Researcher: The target is the RteC protein from Bacteroidaceae: MASRKSLKKTVNYITELAIGLCFMESAQASAEKRDAYSQLFFQIVNLRNDIISRISHTEPGSVKLFYKKLRTDFNAEVDNVFKKLEELAK

The starting binder is a nanobody: QVQLQESGGGLVQPGGSLRLSCAASGFTFNTLVSSWVRQAPGEGREWVSSILSTMGWTWYADSVKGRFTIARDNVKNTLYLLMDSLKSDDTAVYYCAKLVEGPNGSPVIYWGQGTQVTVSS

Here is the predicted structure of the unmutated complex.
Amino acid sequence: MASRKSLKKTVNYITELAIGLCFMESAQASAEKRDAYSQLFFQIVNLRNDIISRISHTEPGSVKLFYKKLRTDFNAEVDNVFKKLEELAK
Amino acid sequence: QVQLQESGGGLVQPGGSLRLSCAASGFTFNTLVSSWVRQAPGEGREWVSSILSTMGWTWYADSVKGRFTIARDNVKNTLYLLMDSLKSDDTAVYYCAKLVEGPNGSPVIYWGQGTQVTVSS
């Protein structure tokens, strides 16, 4: 299990990468897709802020279950983001 | 007020070099990504390069990889695009763009006015 500091760095790394890819696609996309890319930017920023906040406000109890839930939620949302990027690029 | 101003464009011969600058002012929010995007007459926009704010990681379009370098100076709040081995296909208006985390955390993209780069023999 990574430290809280290391986990925050990983979350920031992955979400910044997603933001970079989102910008790359949006910069070349047609005007009709502009709103969809804006919503995806918002989704990525919200994901980062949500996960970072949850890391910073850990509750008493099972640390292992807390981080398992957190990783599961993060991975699911990251997958959703990249699937949306893939669909918009078509 | 938030402003992005490009400079450094001009007329250059094939094989030449230019350095574009983008001065940023009035930013009170965290920048997430800084980018260069270009548009040739009658063409769609083409992403050229980006630099990630936290990691400093850089990306390049295949069309410019190995010839262009994105850089920034955080003290001067200035973004650069160093262009070498210029080709006629590089002729375009070059825009800098910054994605920032705006009010209430909402992402906002700011664009400069653009600077013309013309590569012709």
């Amino acid at each position: 299990m990574a430290s809280r500091k290391s986990l925050k760095k990983t979350v920031n790394y992955i979400t910044e990468l997603a933001i970079g890819l989102c910008f790359m696609e949006s910069a070349q996309a047609s005007a009709e897709k502009r709103d969809a890319y804006s919503q995806l930017f918002f989704q990525i920023v919200n994901l980062r802020n949500d996960i970072i906040s949850r890391i910073s406000h850990t509750e008493p109890g099972s640390v292992k279950l807390f981080y398992k839930k957190l990783r599961t939620d993060f991975n699911a949302e990251v997958d959703n983001v990249f699937k949306k990027l893939e669909e918009l690029a078509k | 007020q938030v402003q992005l101003q490009e400079s450094g464009g001009g007329l250059v011969q094939p094989g030449g070099s230019l350095r574009l600058s983008c001065a940023a002012s009035g930013f009170t929010f965290n920048t997430l990504v800084s980018s260069w995007v270009r548009q040739a007459p009658g063409e769609g926009r083409e992403w050229v390069s980006s630099i990630l704010s936290t990691m400093g990681w850089t990306w390049y379009a295949d069309s410019v990889k190995g010839r262009f370098t994105i850089a920034r100076d955080n003290v001067k709040n200035t973004l650069y695009l160093l262009m070498d081995s210029l080709k006629s296909d590089d002729t375009a208006v070059y825009y800098c763009a910054k994605l920032v985390e705006g009010p209430n955390g909402s992402p906002v993209i700011y664009w400069g006015q653009g600077t013309q780069v013309t590569v012709s023999s």

How does it sit on the target?

Modeller: The structures and binding effects are all computed rather than measured, and could be mistaken. Numbering runs sequentially along each chain, with no antibody scheme.

The nanobody lies against the target's helices. Its Ser35, Val37, Ala97, Ile109 and Trp111 gather around target Phe23. CDR1 touches target Ile19, CDR2 follows the target from Tyr13 to Leu21, and CDR3 covers target Phe41, Phe42 and Val45. Each trial modifies the best design so far, called the parent.

Researcher: Does S35R with L99F enhance binding?

Modeller: No, it greatly reduces predicted binding. In the parent, Ser35 meets target Phe23 and Leu99 meets target Phe41. Both replacements add bulk beside these rings and may crowd them, but the variant has no reliable pose to confirm that.

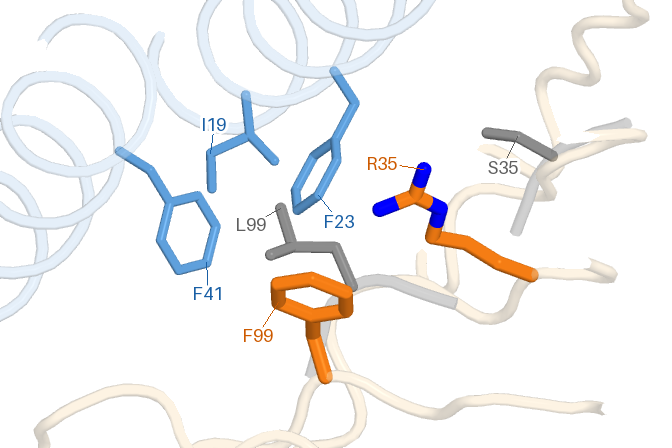
S35R and L99F near target Phe23 and Phe41, with old side chains gray, new ones orange and target residues blue. Dashes in these pictures mark polar contacts in a single prediction; the description keeps to bonds found in a majority of the models.

Researcher: Is the variant with L52D, T54Q, E101D and P107E a stronger binder than the parent, or a weaker one?

Modeller: A far weaker one, by prediction. Binder Leu52 and Thr54 contact target Glu16, binder Glu101 forms a salt bridge with target Arg48, and binder Pro107 rests on the hydrophobic patch around target Phe41. The new contacts are uncertain, though added acids seem ill suited to both a glutamate neighbour and a nonpolar surface.

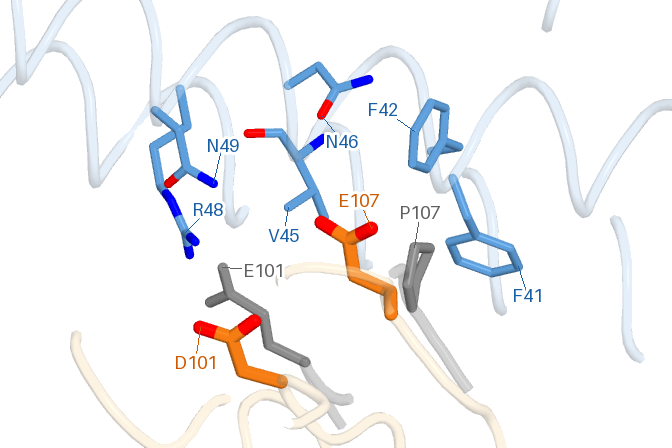
P107E and E101D, overlaid on the parent's pose, near target Phe41, Val45 and Arg48.

Researcher: Is the combination of V33L, T54S, W59F and L99F worse at binding than the parent?

Modeller: Yes, it is predicted to be much worse. Each replacement keeps its chemical class but changes size, including at binder Val33, against target Ile19, and binder Trp59, against target Gly20 and Leu21. Shape may matter here, but without a dependable pose the cause stays open.

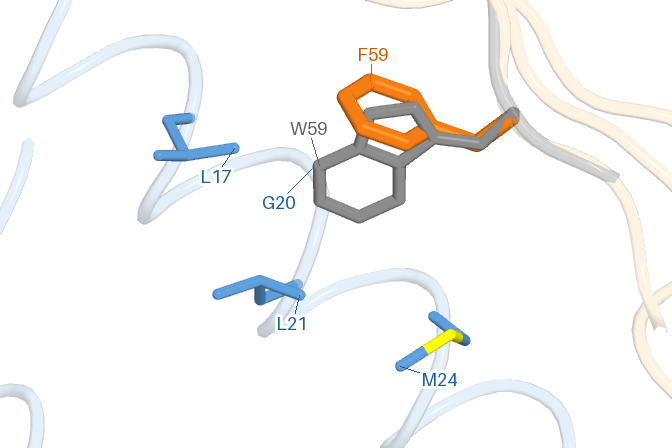
W59F, overlaid on the parent's pose, near target Gly20 and Leu21.

Researcher: Is L52E alone harmful or helpful?

Modeller: Very harmful, the prediction suggests. Leu52 in CDR2 lies against target Glu16. The variant cannot be placed confidently, but a glutamate there would plausibly trade nonpolar packing for repulsion between two acids.

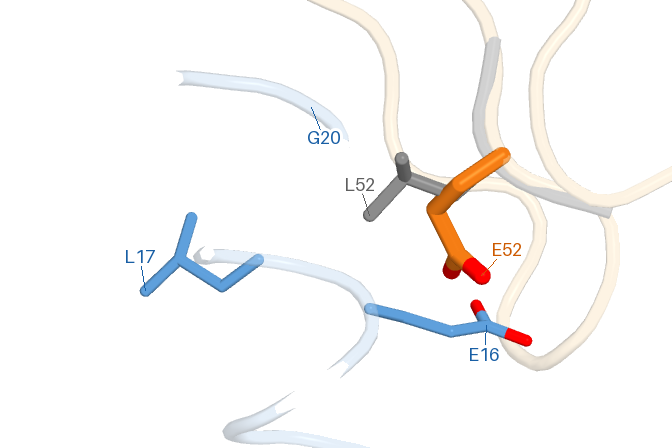
L52E, overlaid on the parent's pose, near target Glu16, Leu17 and Gly20.

Researcher: Tell me whether S53R, M55V, P107E and I109R together affect binding.

Modeller: They seem to: predicted binding weakens sharply, and no clear pose emerges. The parent's Met55 touches target Tyr13 and Glu16, while its Ser53 only grazes that glutamate. Binder Pro107 and Ile109 both contact target phenylalanines, where burying charges would probably be costly.

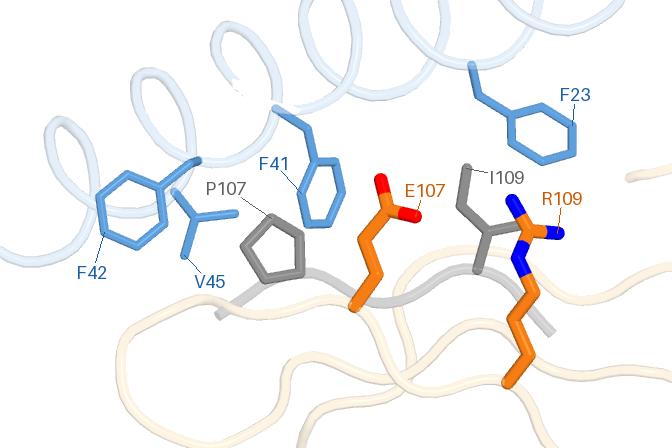
P107E and I109R near target Phe23, Phe41, Phe42 and Val45.

Researcher: Do V33H, L52D, M55Y and G105I impair binding?

Modeller: Yes, modelled binding is severely impaired. This again puts an acid where binder Leu52 meets target Glu16, and it adds polarity where binder Val33 meets target Ile19. Either could hurt, but with four replacements and an unsettled pose, none can be singled out.

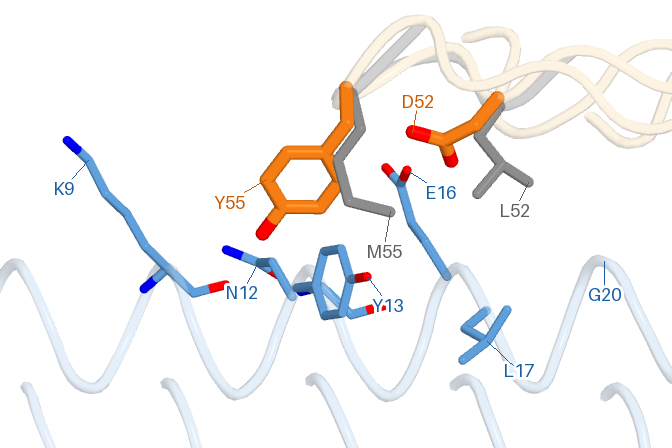
M55Y and L52D, overlaid on the parent's pose, near target Tyr13, Glu16 and Leu17.

Researcher: Does W57Q with P107W enhance binding?

Modeller: No, it reduces predicted binding. Binder Trp57 covers target Leu17, and glutamine offers less nonpolar surface. Tryptophan might also be too large for the space binder Pro107 occupies. Both are inferences, since the variant's placement is uncertain.

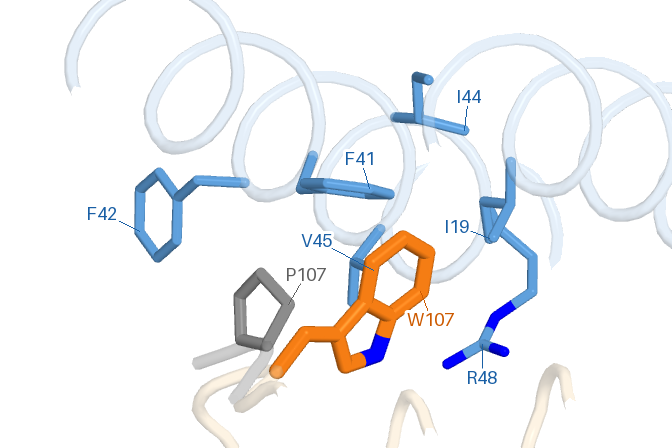
P107W, overlaid on the parent's pose, near target Phe41, Phe42 and Val45.

Researcher: Do L99I, E101P, S106T and I109L make a stronger binder or a weaker one?

Modeller: A much weaker one in the prediction, with no trustworthy pose. Proline cannot keep binder Glu101's salt bridge to target Arg48, and it may bend CDR3. The other replacements reshape side chains touching target Phe23, Phe41 and Phe42. The starting design remains the parent.

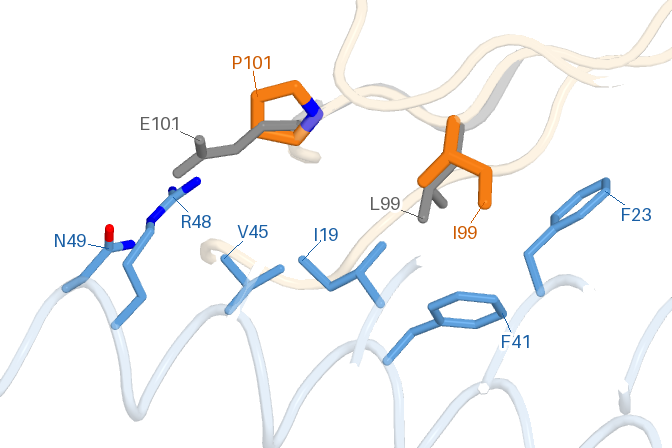
L99I and E101P, overlaid on the parent's pose, near target Phe41 and Arg48.

Researcher: Is the variant with S50I, W59Y, G105K and P107I worse at binding?

Modeller: No, it is predicted to be far better, and all four replacements carry forward. Binder Ser50 hardly reaches the target, whereas Ile50 packs against target Gly20 and Met24. Binder Tyr59 gives up the tryptophan's contacts with target Gly20 and Leu21, instead touching target Leu17 and hydrogen bonding to target Tyr13.

In CDR3, Ile107 sits on target Phe41 and Val45, while Lys105 only brushes the surface. Binder Leu52 also gains packing, though a few contacts elsewhere disappear. Fuller hydrophobic coverage is a plausible explanation, but the credit belongs to the set.

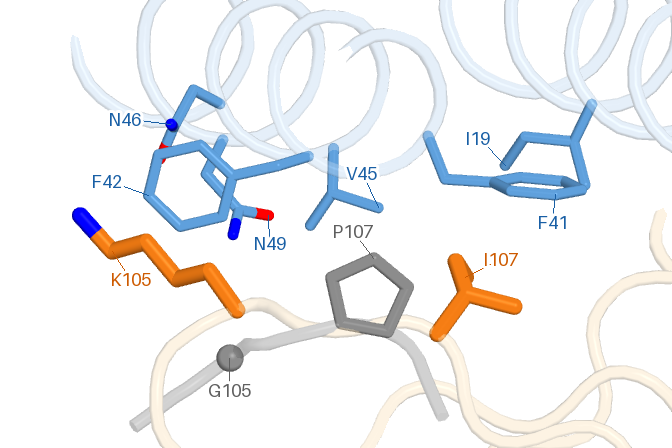
P107I and G105K near target Phe41, Phe42, Val45 and Asn49.

Researcher: On this new parent, is Y59W harmful or helpful?

Modeller: Very harmful to predicted binding, apparently. Binder Trp59 still touches target Leu17 but loses the hydrogen bond to target Tyr13, and binder Leu52 loses its packing on that same ring. The binder's tyrosine hydroxyl may help position CDR2 in this parent.

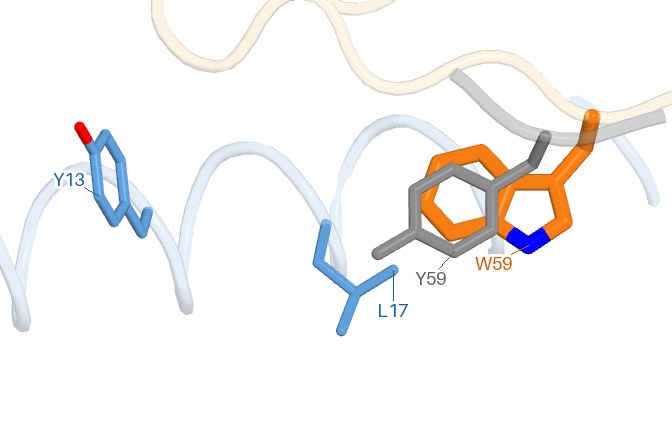
Y59W near target Tyr13 and Leu17.

Researcher: Tell me whether F29G, I50S, N104D and I107P affect binding.

Modeller: They seem to: computed binding falls steeply, and the pose becomes uncertain. Binder Phe29 and Asn104 make little or no target contact, whereas Ile50 and Ile107 both pack against the helices. Losing the isoleucines is a likely cause, although a glycine could also loosen CDR1.

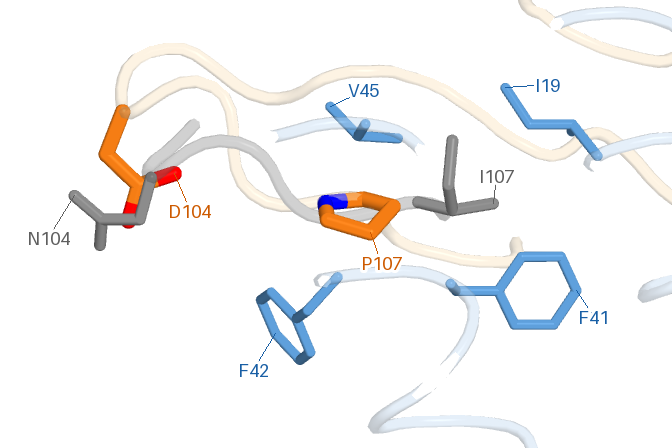
I107P and N104D near target Phe41, Phe42 and Val45.

Researcher: Does T54R impair binding?

Modeller: No, predicted binding is left about the same, so the parent stays. Binder Arg54 keeps the backbone hydrogen bond to target Glu16 and swaps threonine's other hydrogen bond for packing on target Asn12 and Glu16. It also brings positive charge near target Arg48. The gains and costs may cancel.

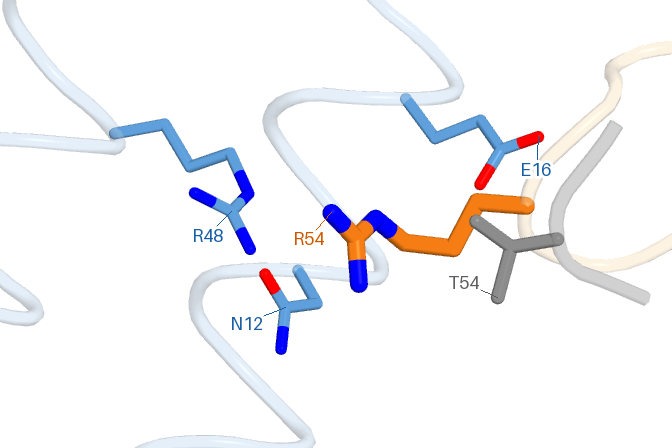
T54R near target Asn12, Glu16 and Arg48, with the parent overlaid on the new pose.

Researcher: Does V33N enhance binding?

Modeller: No, it is expected to reduce it greatly. Val33 in CDR1 rests on target Ile19 and Gly20. No firm pose is available for the variant, but asparagine's amide would probably shed water there without finding good hydrogen bond partners.

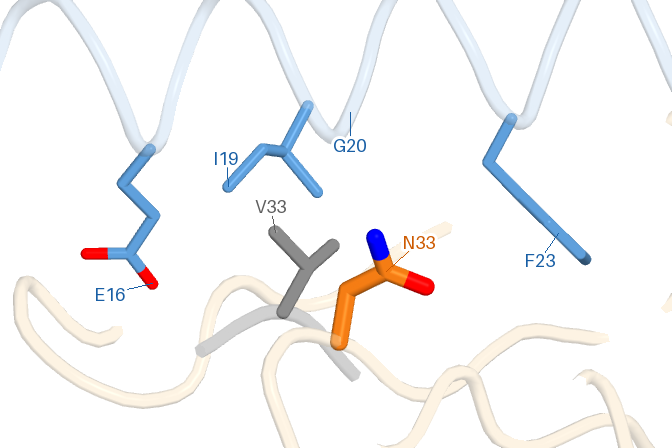
V33N near target Ile19, Gly20 and Phe23.

Researcher: Which describes S35D, Y59S, I107M and I109L together: stronger than the parent, or weaker?

Modeller: Far weaker, as modelled, and the binder sits differently. Its residue 35 loses contact with target Phe23, which binder Ser59 now touches instead of target Tyr13 and Leu17. Binder Met107 lies at target Arg48 and Asn49, away from the hydrophobic patch. So broad a rearrangement cannot be assigned to one replacement.

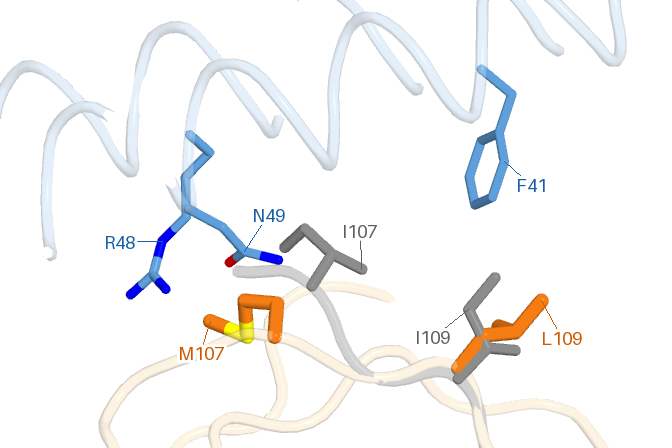
I107M and I109L near target Phe41, Arg48 and Asn49, with the parent overlaid on the new pose.

Researcher: Is T54R with K105G worse at binding than the parent?

Modeller: No, it is predicted to be better, and becomes the parent. Binder Arg54 keeps the backbone bond to target Glu16 and packs against target Asn12, Glu16 and Arg48, despite sharing the last one's charge. Binder residue 105 makes only glancing contact before and after.

Since T54R alone changes little, K105G appears to help, at least alongside Arg54. Glycine may let CDR3 settle more easily, or removing a positive charge may matter. The contacts do not decide it.

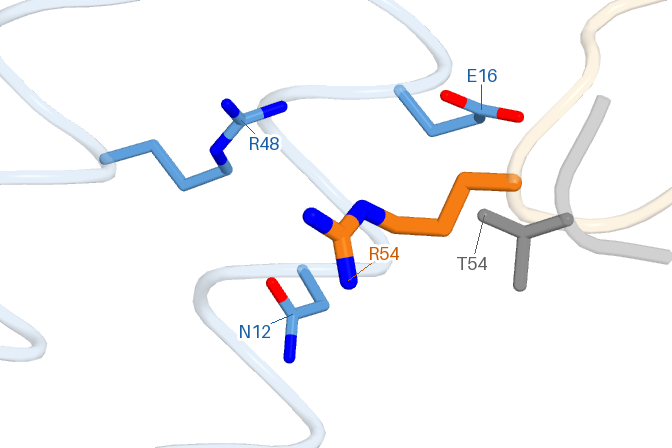
T54R beside target Asn12, Glu16 and Arg48, with the previous parent overlaid on the new pose.

Researcher: Is Y59W harmful or helpful in this background?

Modeller: Helpful, according to the prediction, and it carries forward. In this parent, Tyr59 touches target Met24 and has no hydrogen bond to target Tyr13 to lose. The larger Trp59 spans target Leu17, Gly20 and Met24, and binder Leu52 gains target Ile19. That may explain the reversal: tryptophan costs a hydrogen bond in the earlier parent but adds packing in this one.

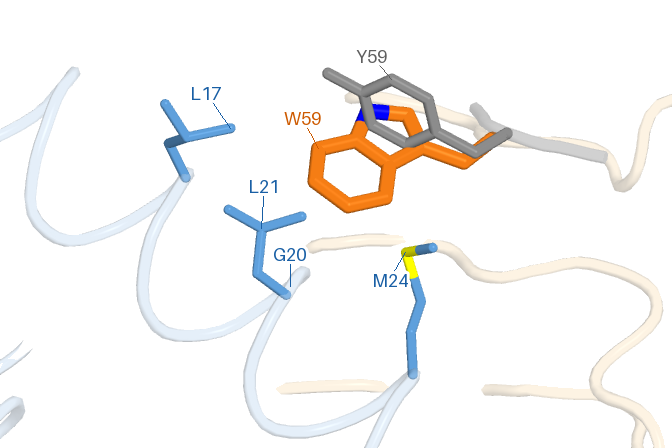
Y59W near target Leu17, Gly20 and Met24.

Researcher: Tell me whether V33M with I109V affects binding.

Modeller: It seems to: modelled binding weakens greatly. Binder Met33 keeps valine's contact with target Phe23, but the shorter Val109 scarcely reaches that ring. Binder Leu52 also loses target Ile19 and Gly20. The fit may be disturbed in a way that new contacts from binder Val37 and Glu101 cannot offset.

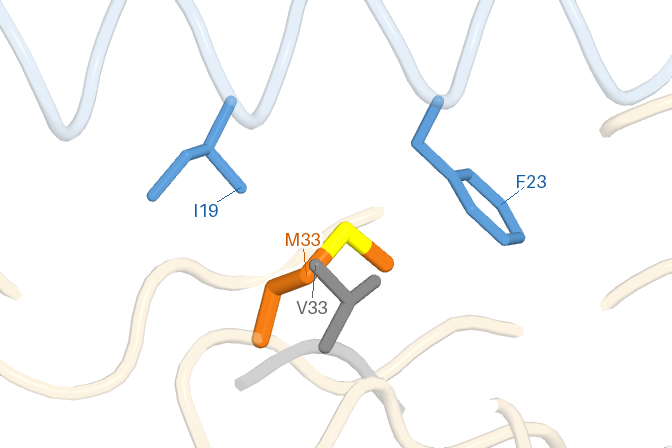
V33M near target Ile19 and Phe23.

Researcher: Does L32F with I107T impair binding?

Modeller: Yes, predicted binding is badly impaired, leaving no reliable pose. Binder Leu32 only skims target Val45, while Ile107 covers target Phe41, Phe42 and Val45. A smaller, polar threonine probably suits that patch poorly, though the added bulk in CDR1 could contribute.

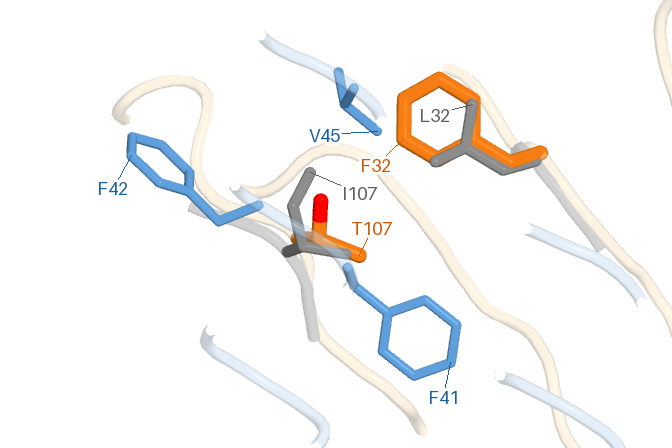
I107T and L32F, overlaid on the parent's pose, near target Phe41, Phe42 and Val45.

Researcher: Do S35R, L52N, S53I and A97G enhance binding?

Modeller: No, they sharply reduce computed binding. Binder Ser53 and Ala97 make only marginal contacts, but Ser35 adjoins target Phe23 and Leu52 lies across target Glu16, Ile19 and Gly20. Arginine could crowd the first site and asparagine weaken packing at the second, although the new pose is too uncertain to tell.

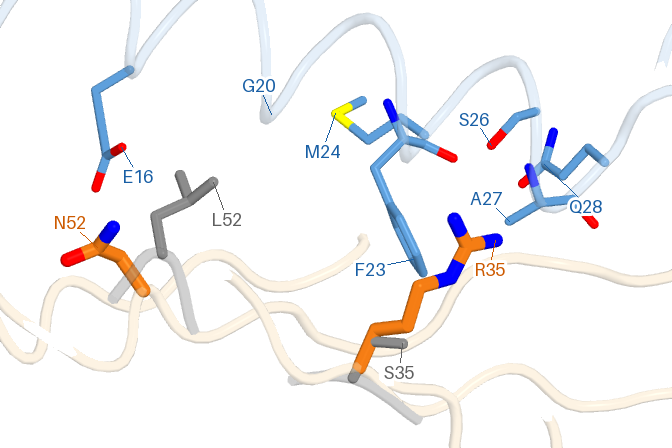
L52N and S35R, overlaid on the parent's pose, near target Glu16, Gly20 and Phe23.

Researcher: Which design is best overall?

Modeller: The one carrying S50I, T54R and P107I, with Trp59 and Gly105 back as they are in the starting design. Its interface is modelled with confidence, and it is predicted to bind far better than the start. Its sequence is: QVQLQESGGGLVQPGGSLRLSCAASGFTFNTLVSSWVRQAPGEGREWVSIILSRMGWTWYADSVKGRFTIARDNVKNTLYLLMDSLKSDDTAVYYCAKLVEGPNGSIVIYWGQGTQVTVSS

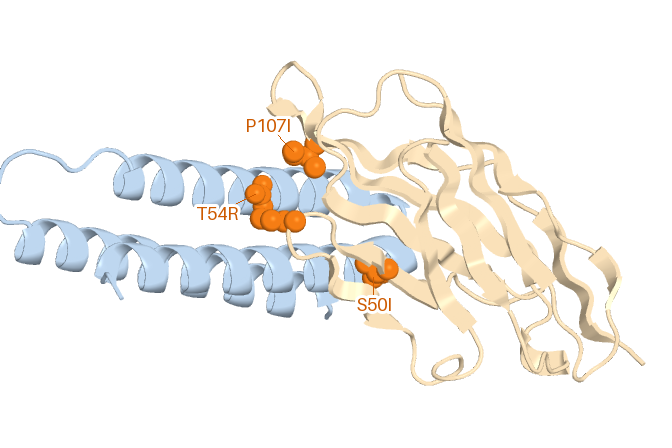
The final complex, with the target pale blue, the binder pale orange and side chains that differ from the start as orange spheres.

Researcher: What does this target want from a binder?

Modeller: The predictions favor closely fitted, mostly nonpolar packing. Target Phe23 is surrounded by binder Val33, Ser35, Ile50, Leu99 and Ile109, while binder Ile107 covers target Phe41, Phe42 and Val45. The isoleucines at 50 and 107 are supported as part of a group, since neither is tested alone.

In CDR2, the favored side chains are Leu52, Met55, Trp57 and an aromatic residue at 59, lying along the target helix from Tyr13 to Met24. At binder position 59, tyrosine is favored when it can hydrogen bond to target Tyr13, and tryptophan when that bond is absent. Binder position 54 accepts threonine or arginine, both keeping a backbone hydrogen bond to target Glu16.

The clearest things to avoid in the binder are glutamate at 52 and asparagine at 33. Combined replacements also argue, less directly, against charge at 35 or 109 and polar side chains at 107. Even conservative sets can greatly weaken predicted binding, so each replacement needs judging in the parent that will carry it.